# An antibody Fv against a Demequina nucleotidyltransferase family protein

A valine, flanked by leucines on a helix of the target, lay where the heavy and light chains of an antibody Fv met its surface. The target was a nucleotidyltransferase family protein from an unclassified Demequina.

Target sequence: MLDWDEVRARIVALGMGLDDVILMGSGPMLAHGLVDRIGDVDLVARGAAWRHAALCGSSEAGARGDQVVRLHGSVEVFSGWFGRPADEVFATASRVDGILVGSLEEVLAFKLVLGRPKDLPHIAILREAIRRSGTSFS

Starting design: VH: QVQLVQSGAEVKKPGASVKVSCKAFGYTLTSNEIHWVRQAPGQGLEWVGWIDPYNGETNYAQKFQGRVTMTRDTSISTAYMELSRLRSDDTAVYYCARLIFDGPIALGLDYWGQGTMVTVSS VL: DIQMTQSPSSVSASVGDRVTIACRASQSIENYLNWYQQRPGKAPQLLIYAASNLHSGVPSRFSGSGSGTDFTLTINSLQPEDFATYYCQQYYLGQRTFGGGTKLEIK

A model of the two together, with the target as the first chain:
């Protein structure tokens, strides 16, 4: 299980351009302080960053239309996210401590679908966090 | 061409266990969740659960919690569902099916196995 | 558990007819709903995902609509191969629940 500093260090150590890598999975929850630790580092990469990842490990078929490279240190790099092209994923990203992270809405959406036992506590947390950010407008 | 091929029909007594296999052809087993769905004779469909064949994670329907175990052997591209403490109302055709993703909300079971009839009788 | 109610349980129709099948959820499932077709003696086949999106290879005479709790499958200009049983399935919150099915029979 990894804390935020450990996750950031692993992403930076990959040597990929940080504008072309986005943290997905449960990573955005960690980045926003909604959870204290996560088990895996799930990244989406585009352009030269993707090509860099593909040189560091073996690319294999992932979800519909995605390729995945599984790297040392519980890091996985995807060419897209659940079949969506990487650029669409980047369109909703925000930056936290120098790292692009996926939106909490995207994290909630895939956790609602997967609904694993580990996702259920996260769903409640995500709904509250999204509600707070939405109610800051009047 | 994607295909899921299941093991043959089984006849079991109440209290026994059954293990159904589902072998994947034409794609990499670890690329997609495998779902199990059953259908009692003349009845509708009932979701049993899923396994992620890459890491072995599972999610079971509440009704089957404690009686079902889903596993896989990636070296032979095969997923398994084992149902224990069988009852006569477990008599059904058991299907495996592959989950596809098209974004986080666009999920369906696109390829189904041929089904495995499990009959539980005394 | 989220319960799915399909209506009608069966319908008789002729080739060329338009048929509408309804599915209602016991609570909001947003658009996390699929439709499946099952021909006699065959495994189900995906028709529609996310309430309204046609799966690859599904004829355009099929359409899905709805969100929240009320969903509809429509078949325009019914063909002989469309006589089957249709199931909705919700996939909200990780549990998957099928409706009871609607059997479409030839008149």
């Amino acid at each position: 299980m990894l804390d935020w500093d450990e996750v950031r260090a692993r992403i930076v150590a990959l040597g990929m351009g940080l504008d072309d890598v986005i943290l997905m999975g449960s990573g955005p929850m960690l980045a926003h302080g909604l959870v204290d630790r996560i088990g895996d580092v799930d990244l989406v990469a585009r352009g030269a960053a993707w090509r860099h990842a593909a040189l560091c490990g073996s690319s294999e078929a992932g979800a519909r239309g995605d390729q995945v490279v599984r790297l040392h240190g519980s890091v996985e790099v995807f060419s897209g996210w659940f079949g969506r092209p990487a650029d669409e994923v980047f369109a909703t990203a925000s930056r936290v401590d120098g790292i692009l992270v996926g939106s909490l809405e995207e994290v909630l959406a895939f956790k609602l679908v997967l609904g694993r036992p580990k996702d259920l506590p996260h769903i409640a947390i995500l709904r509250e966090a999204i509600r707070r950010s939405g109610t800051s407008f009047s | 061409q994607v295909q899921l091929v299941q093991s043959g029909a089984e006849v079991k007594k109440p209290g026994a266990s059954v293990k159904v296999s589902c072998k994947a052809f034409g794609y990499t087993l670890t690329s997609n969740e495998i779902h199990w769905v059953r259908q009692a004779p003349g009845q509708g469909l009932e979701w049993v659960g899923w396994i992620d064949p890459y890491n072995g994670e599972t999610n079971y329907a509440q009704k089957f919690q404690g009686r079902v175990t889903m596993t896989r052997d990636t070296s032979i591209s095969t997923a398994y569902m084992e149902l224990s403490r069988l009852r006569s109302d477990d008599t059904a055709v058991y299907y495996c099916a592959r989950l596809i993703f098209d974004g986080p909300i666009a999920l369906g079971l696109d390829y189904w196995g041929q089904g495995t009839m499990v009959t539980v009788s005394s | 558990d989220i319960q799915m109610t399909q209506s009608p349980s069966s319908v008789s129709a002729s080739v060329g007819d338009r048929v509408t099948i309804a599915c209602r959820a016991s609570q909001s499932i947003e658009n996390y709903l699929n439709w499946y077709q099952q021909r006699p003696g065959k495994a189900p086949q995906l028709l529609i995902y996310a309430a309204s999106n046609l799966h690859s290879g599904v004829p355009s005479r099929f359409s899905g609509s709805g969100s929240g709790t009320d969903f509809t499958l429509t078949i325009n200009s019914l063909q002989p191969e469309d006589f089957a049983t249709y199931y909705c399935q919700q996939y909200y919150l990780g549990q998957r629940t099928f409706g009871g099915g609607t059997k479409l029979e030839i008149k």

All structures and outcomes described here were computed, and none was confirmed by experiment. Binder residues carry the prefix H: or L: for the heavy or light chain, while residues without a prefix belong to the target. Numbering runs sequentially along each chain and follows no antibody convention. Each step was made on, and compared with, the best design so far, called the baseline.

## Step 1. L:Tyr92→Asp

In CDR-L3, L:Tyr92 rested against Leu112 and hydrogen-bonded to Arg127. Its replacement by aspartate was predicted to be harmful, and the tyrosine stayed.

The variant could not be placed reliably on the target. Aspartate can pair with arginine in principle, but it probably lacked the reach to do so here, and it had no ring to cover the leucine.

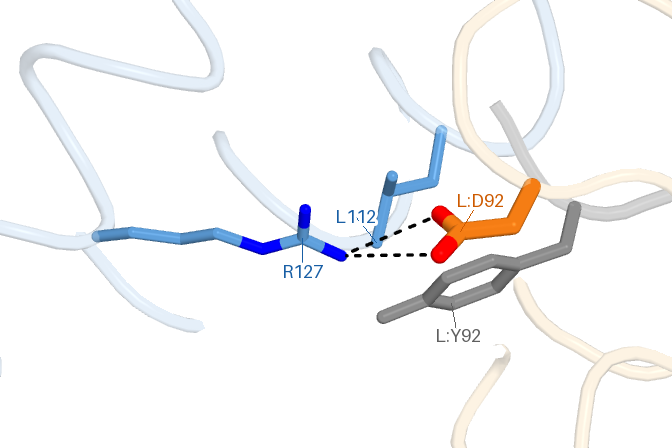
L:Tyr92→Asp beside Leu112 and Arg127, with the old side chain in gray, the new one in orange and target residues in blue. Here and below, any dashes link polar atoms that lie close in one sampled model; the text counts only contacts that most of the models share.

## Step 2. H:Gly103→Glu + L:Tyr32→Val + L:Gly94→Val

Both glycines made backbone-to-backbone hydrogen bonds, H:Gly103 of CDR-H3 with Phe82 and L:Gly94 of CDR-L3 with Leu112. L:Tyr32 of CDR-L1 covered Leu112 and Val113. The triple variant ranked worse and was set aside.

No dependable complex emerged. Side chains added at the glycines may have crowded the close approach of the backbones, although the loss of the tyrosine ring could also account for the result.

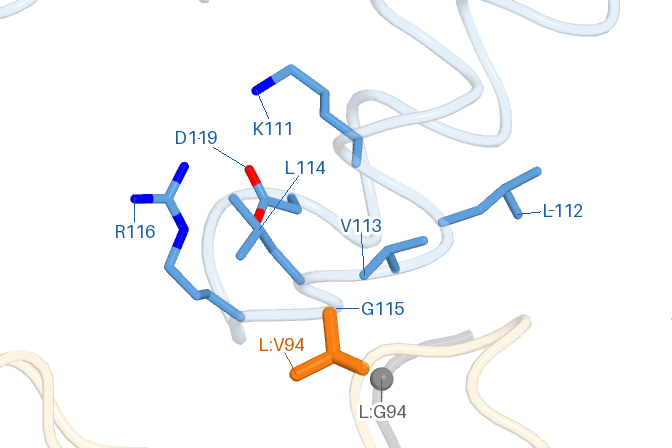
L:Gly94→Val, laid onto the baseline pose, with Lys111 through Arg116 and Asp119.

## Step 3. H:Ile100→Glu

H:Ile100 sat in CDR-H3 without any persistent contact with the target. With glutamate there, the design underperformed in silico, leaving the baseline unchanged.

Its binding position was uncertain, and direct contacts did not explain the decline. The isoleucine may have supported the shape of the loop in a way that a charged group could not.

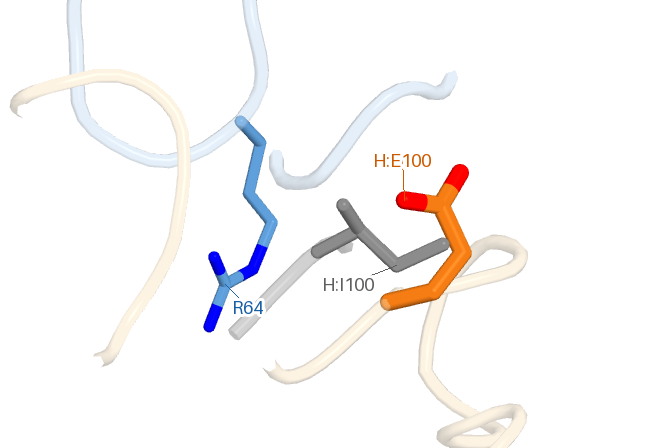
H:Ile100→Glu, shown with Arg64 of the target.

## Step 4. L:Tyr32→Val

This replacement, on its own this time, exchanged the ring lying over Leu112 and Val113 for a small branched side chain. By the model, the variant was less likely to bind, and it was dropped.

It found no well-defined place on the target. Since valine is also nonpolar, hydrophobic character alone seemed insufficient, and the position probably needed enough length and surface to meet the helix.

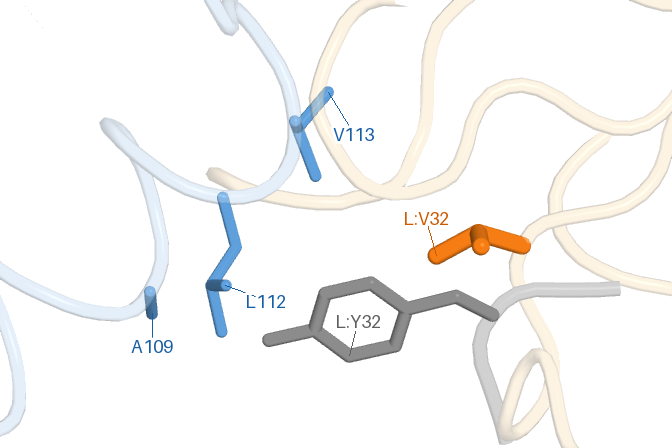
L:Tyr32→Val next to Ala109, Leu112 and Val113.

## Step 5. H:Ile100→Gln + H:Gly103→Ser

Two neutral polar residues entered CDR-H3, where H:Ile100 had no lasting target partner and H:Gly103 bonded to the backbone of Phe82. The pair ranked worse than the baseline and was not kept.

The prediction gave no trustworthy arrangement of the complex. These replacements were milder than the earlier glutamates, which suggested that the loop was sensitive to more than charge, though either position could have been responsible.

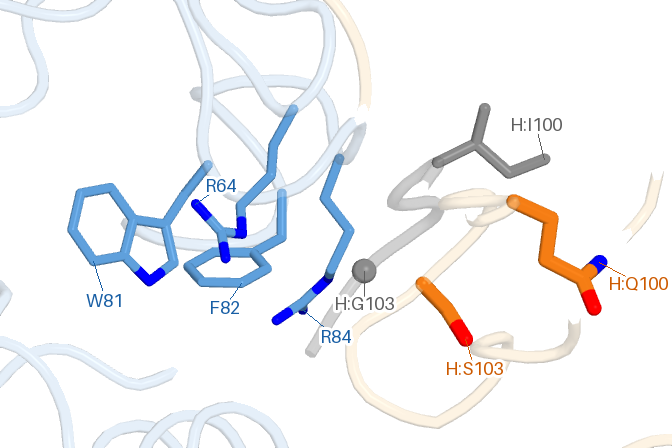
H:Ile100→Gln + H:Gly103→Ser with Arg64, Trp81, Phe82 and Arg84.

## Step 6. H:Tyr54→Gln + H:Glu57→Pro + H:Gly103→Trp

In CDR-H2, H:Tyr54 lay against Arg70 and hydrogen-bonded to it, while H:Glu57 formed salt bridges with Arg116 and Lys118. H:Gly103 supplied the backbone link to Phe82. The variant was expected to be a weaker binder, so the baseline stood.

Its contacts could not be assigned with confidence. Proline removed a complementary charge, glutamine gave up an aromatic face, and tryptophan added bulk at a close approach. Any of these might have mattered.

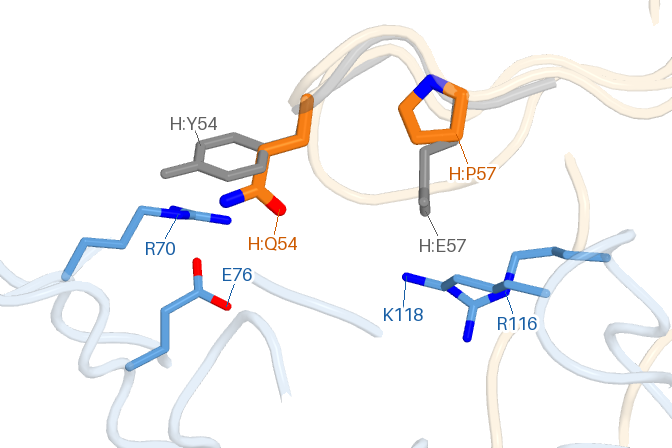
H:Tyr54→Gln + H:Glu57→Pro, overlaid on the baseline pose, with Arg70, Glu76, Arg116 and Lys118.

## Step 7. H:Tyr54→Arg + L:Tyr92→Arg + L:Gly94→Val

Each tyrosine hydrogen-bonded to a target arginine, H:Tyr54 to Arg70 and L:Tyr92 to Arg127, and L:Gly94 bonded to the Leu112 backbone. Together the replacements were predicted to be harmful, and none was retained.

The model did not settle on a binding mode. Placing positive charges opposite arginines plausibly caused repulsion, but that effect could not be separated from the loss of the glycine.

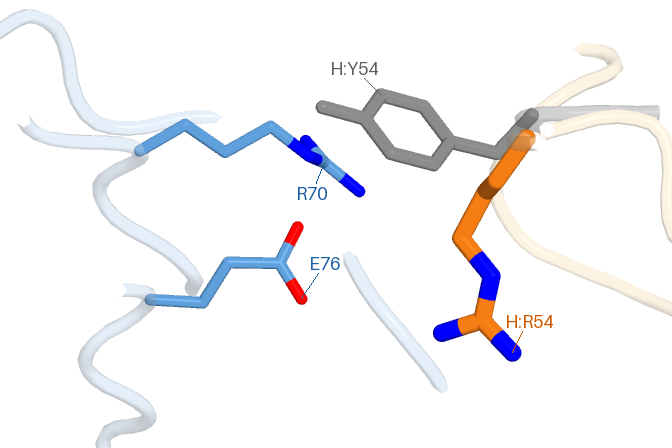
H:Tyr54→Arg, laid onto the baseline pose, near Arg70 and Glu76.

## Step 8. L:Tyr32→Asp + L:Gly94→Val

Both original residues engaged the same helix, L:Tyr32 through packing with Leu112 and Val113 and L:Gly94 through its backbone. The double variant underperformed in silico, and the starting design remained the baseline.

No reliable geometry was obtained. A carboxylate would be costly to bury against these nonpolar side chains. L:Gly94→Val was never tested alone, so its share remained unknown.

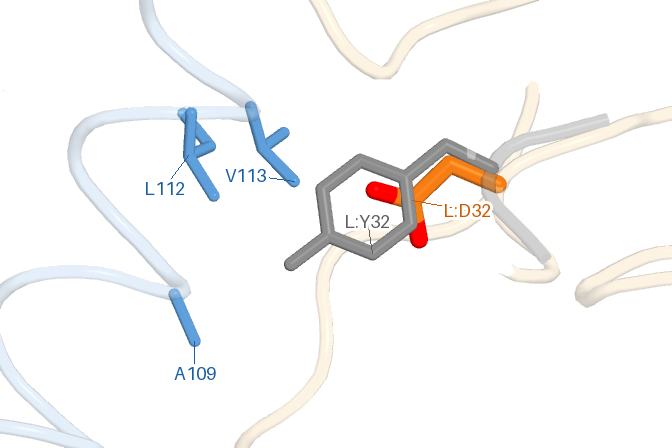
L:Tyr32→Asp, superimposed on the baseline pose, with Ala109, Leu112 and Val113.

## Step 9. H:Asp102→Met + L:Tyr91→Leu

H:Asp102 in CDR-H3 only grazed Phe82, whereas L:Tyr91 in CDR-L3 leaned on Val113. The variant ranked far better and became the baseline.

The methionine also just brushed Phe82, and the leucine made only light contact with Leu112 and Val113. Elsewhere, L:Tyr32 and L:Arg96 gained hydrogen bonds to the backbones of Ala109 and Val113, respectively. H:Asn59 lost its bond to Leu114, and L:Leu93 lost its packing with Leu112 and Ile123. The contacts of the new side chains did not explain so large a gain. Removing a negative charge from the neighborhood of Glu88 may have helped, but neither replacement was isolated in this background.

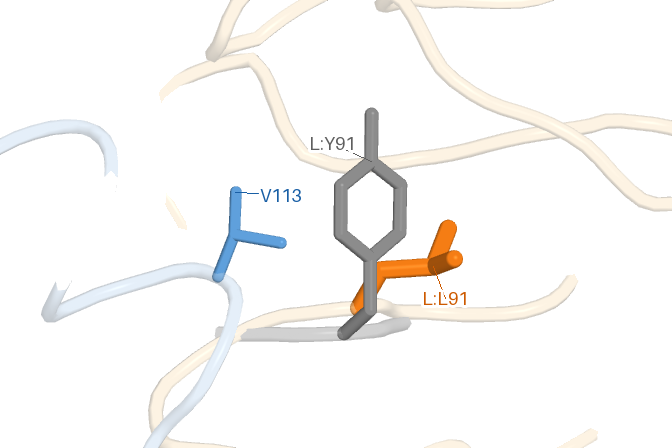
L:Tyr91→Leu beside Val113.

## Step 10. H:Met102→Tyr

The methionine that skimmed Phe82 gave way to an aromatic side chain. This design outperformed the baseline in silico and was carried forward.

H:Tyr102 lay along the target loop at Gly83, Arg84 and Pro85 and hydrogen-bonded to Glu88. H:Glu33 gained packing with Arg64, while H:Pro104 drew away from Arg84 and H:Leu107 from Val113. A flat ring tipped with a hydroxyl probably suited this site because it could cover the loop and reach the carboxylate beyond.

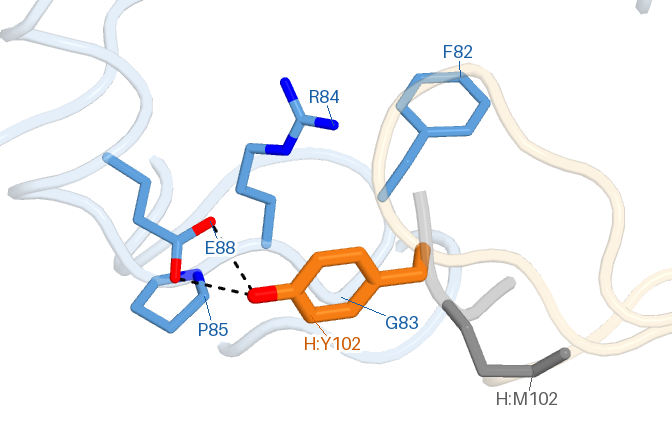
H:Met102→Tyr with Phe82, Gly83, Arg84, Pro85 and Glu88.

## Step 11. L:Leu91→Tyr

L:Leu91, in marginal contact with Leu112 and Val113, was returned to the starting tyrosine. The replacement was predicted to be harmful, and the baseline kept its leucine.

The tyrosine touched the same pair just as lightly. H:Thr30 and H:Glu33 gained backbone bonds to Ala63, but H:Tyr102 lost its hold on Arg84, Pro85 and Glu88. The cost therefore seemed indirect, perhaps arising from a shift in how the heavy chain sat.

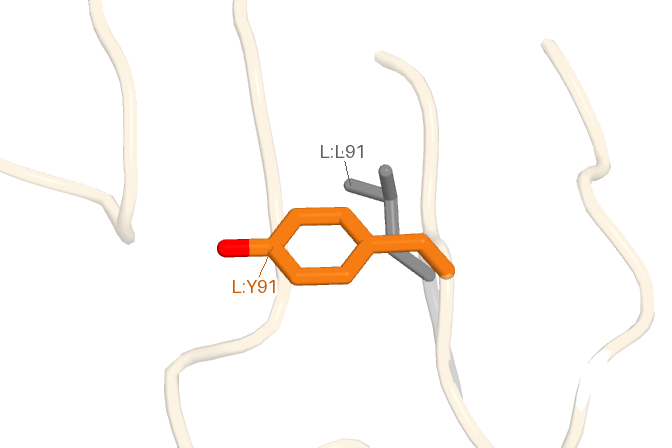
L:Leu91→Tyr, with no target residue near enough to be drawn.

## Step 12. H:Ser31→Asp + H:Pro104→Met

H:Ser31 in CDR-H1 shared a backbone hydrogen bond with Gly65, and H:Pro104 in CDR-H3 nestled against Ala109 and Phe110. By the model, the variant was far less likely to bind, and it was discarded.

It had no convincing docked structure. Proline both restrains a loop and offers a compact nonpolar surface, and flexible methionine may have done neither. A penalty from the new aspartate was also possible.

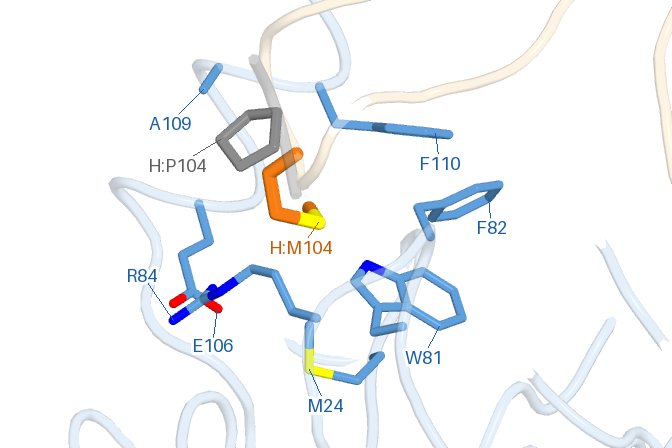
H:Pro104→Met among Met24, Trp81, Phe82, Arg84, Glu106, Ala109 and Phe110.

## Step 13. H:Glu33→Phe + H:Ala106→Pro + L:Arg96→His

H:Glu33 in CDR-H1 formed a salt bridge with Arg64. H:Ala106 in CDR-H3 scarcely reached Val113, whose backbone accepted a hydrogen bond from L:Arg96 in CDR-L3. The combination was expected to be a stronger binder, and all three replacements entered the baseline.

H:Phe33 packed against Leu114, and H:Pro106 and L:His96 against Val113, with the histidine preserving the backbone bond. H:Trp50 and H:Asn59 also engaged Leu114, although some contacts lapsed, including the bond from L:Tyr32 to Ala109. Fuller burial of the nonpolar helix probably outweighed the lost salt bridge, but no single replacement could be credited.

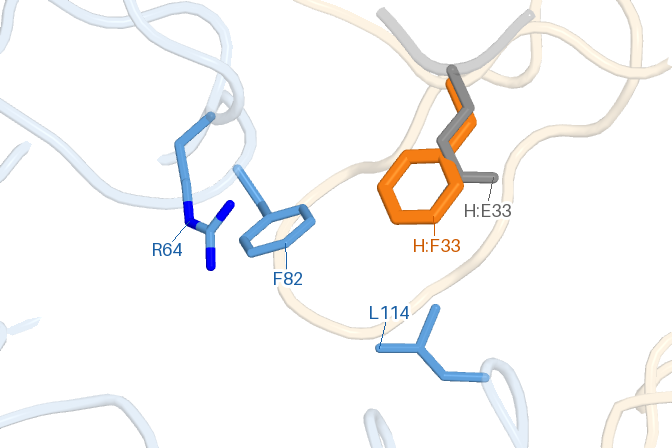
H:Glu33→Phe with Arg64, Phe82 and Leu114.

## Step 14. H:Tyr102→Asn

In this baseline, H:Tyr102 covered Gly83 and Arg84 and bonded to Glu88. The asparagine variant ranked far worse, so the tyrosine was retained.

Asparagine made only glancing contact with Phe82, Arg84 and Glu88, and H:Thr28 parted from Ala61. Although an amide can donate hydrogen bonds, this one was apparently too short to bond to Glu88 and too small to cover the loop.

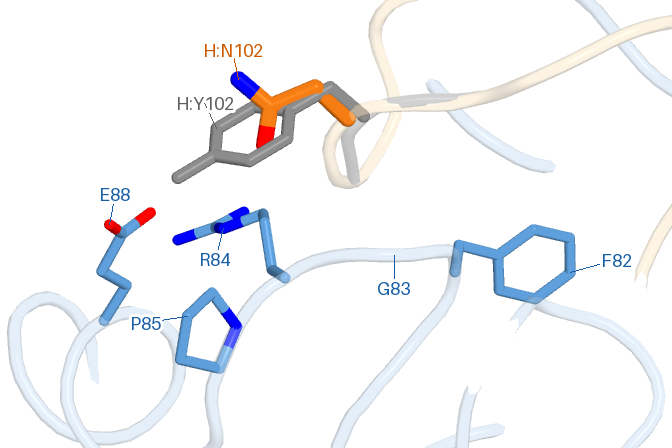
H:Tyr102→Asn alongside Phe82 through Pro85 and Glu88.

## Step 15. L:Leu91→Tyr

L:Leu91 still lay at the fringe of Leu112 and Val113 when tyrosine was tried again, now with the replacements of step 13 present. This time it was predicted to be helpful and was adopted.

Its own contacts remained faint and did not explain the gain. H:Thr30 acquired bonds to the backbones of Gly62 and Arg64, and H:Phe33 reached Phe82, while a few packing contacts were lost, including that of H:Tyr102 with Gly83. The contrast with step 11 suggested that this position acted through the surrounding loops, with an effect that depended on their sequence.

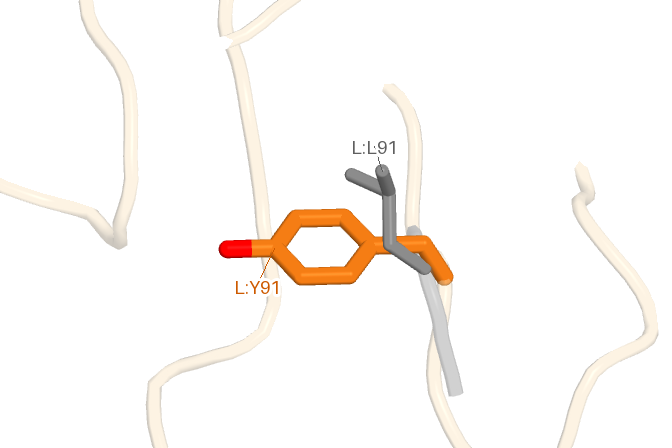
L:Leu91→Tyr, with no target residue within drawing distance.

## Step 16. H:Asp52→Glu + H:Tyr54→Val

In CDR-H2, H:Asp52 formed a salt bridge with Arg64. H:Tyr54 sat among Ala63, Arg64, Val68, Arg70 and Phe78, hydrogen-bonding to Arg70 and Glu76. The variant underperformed in silico by a wide margin and was not kept.

Its placement on the target was unresolved. Valine could supply neither the ring nor the hydroxyl, and the longer glutamate may have misaligned the salt bridge. Their effects could not be separated.

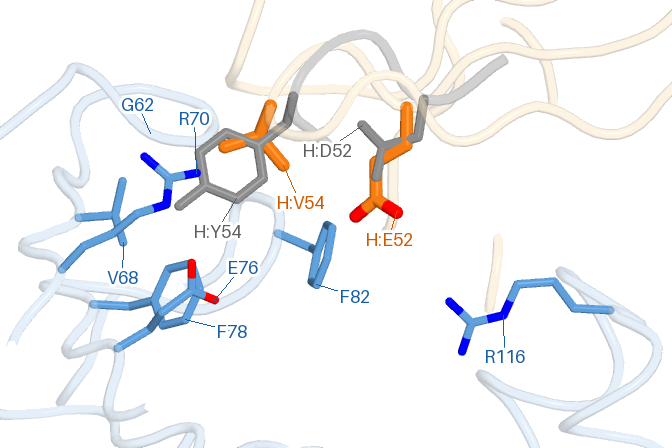
H:Asp52→Glu + H:Tyr54→Val with target residues including Val68, Arg70, Glu76 and Phe78.

## The best design and what the target favored

The design from step 15 was the best overall and ranked far better than the start. It differed from the start by H:Glu33→Phe + H:Asp102→Tyr + H:Ala106→Pro + L:Arg96→His, and its interface was predicted with confidence.

Final design: VH: QVQLVQSGAEVKKPGASVKVSCKAFGYTLTSNFIHWVRQAPGQGLEWVGWIDPYNGETNYAQKFQGRVTMTRDTSISTAYMELSRLRSDDTAVYYCARLIFYGPIPLGLDYWGQGTMVTVSS VL: DIQMTQSPSSVSASVGDRVTIACRASQSIENYLNWYQQRPGKAPQLLIYAASNLHSGVPSRFSGSGSGTDFTLTINSLQPEDFATYYCQQYYLGQHTFGGGTKLEIK

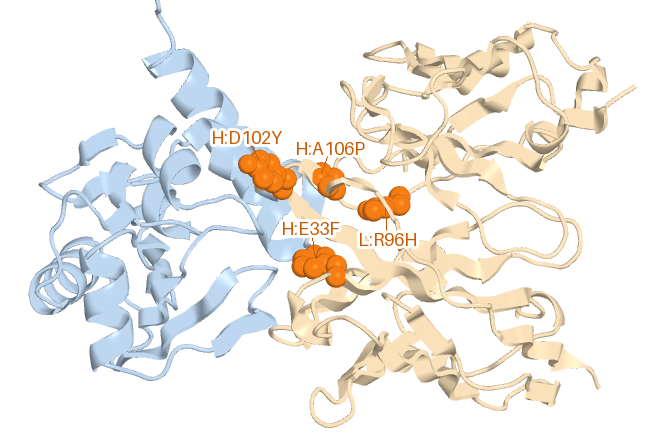
The whole final complex, with the target in pale blue, the binder in pale orange and side chains that differ from the start as orange spheres.

The predictions favored aromatic and compact nonpolar side chains over the helix from Ala109 to Leu114. That cover came from L:Tyr32, L:Tyr92, L:Leu93, H:Phe33, H:Trp50, H:Phe101, H:Pro104 and H:Pro106. Tyrosine suited sites offering both a packing surface and a polar partner, most clearly at H:Tyr102 and probably at H:Tyr54. Acidic residues met the surrounding positive charges, pairing H:Asp52 with Arg64, H:Glu57 with Arg116 and Lys118, and L:Glu30 with Arg127.

The predictions also favored keeping H:Ile100 nonpolar and, on the evidence of combined replacements only, keeping H:Gly103, H:Pro104 and L:Gly94. L:Tyr91 was preferred to leucine in the final background but not in an earlier one. By the model, the main things to avoid were short side chains in place of the contact tyrosines and, less certainly, charge against the nonpolar helix or arginines facing the target's own.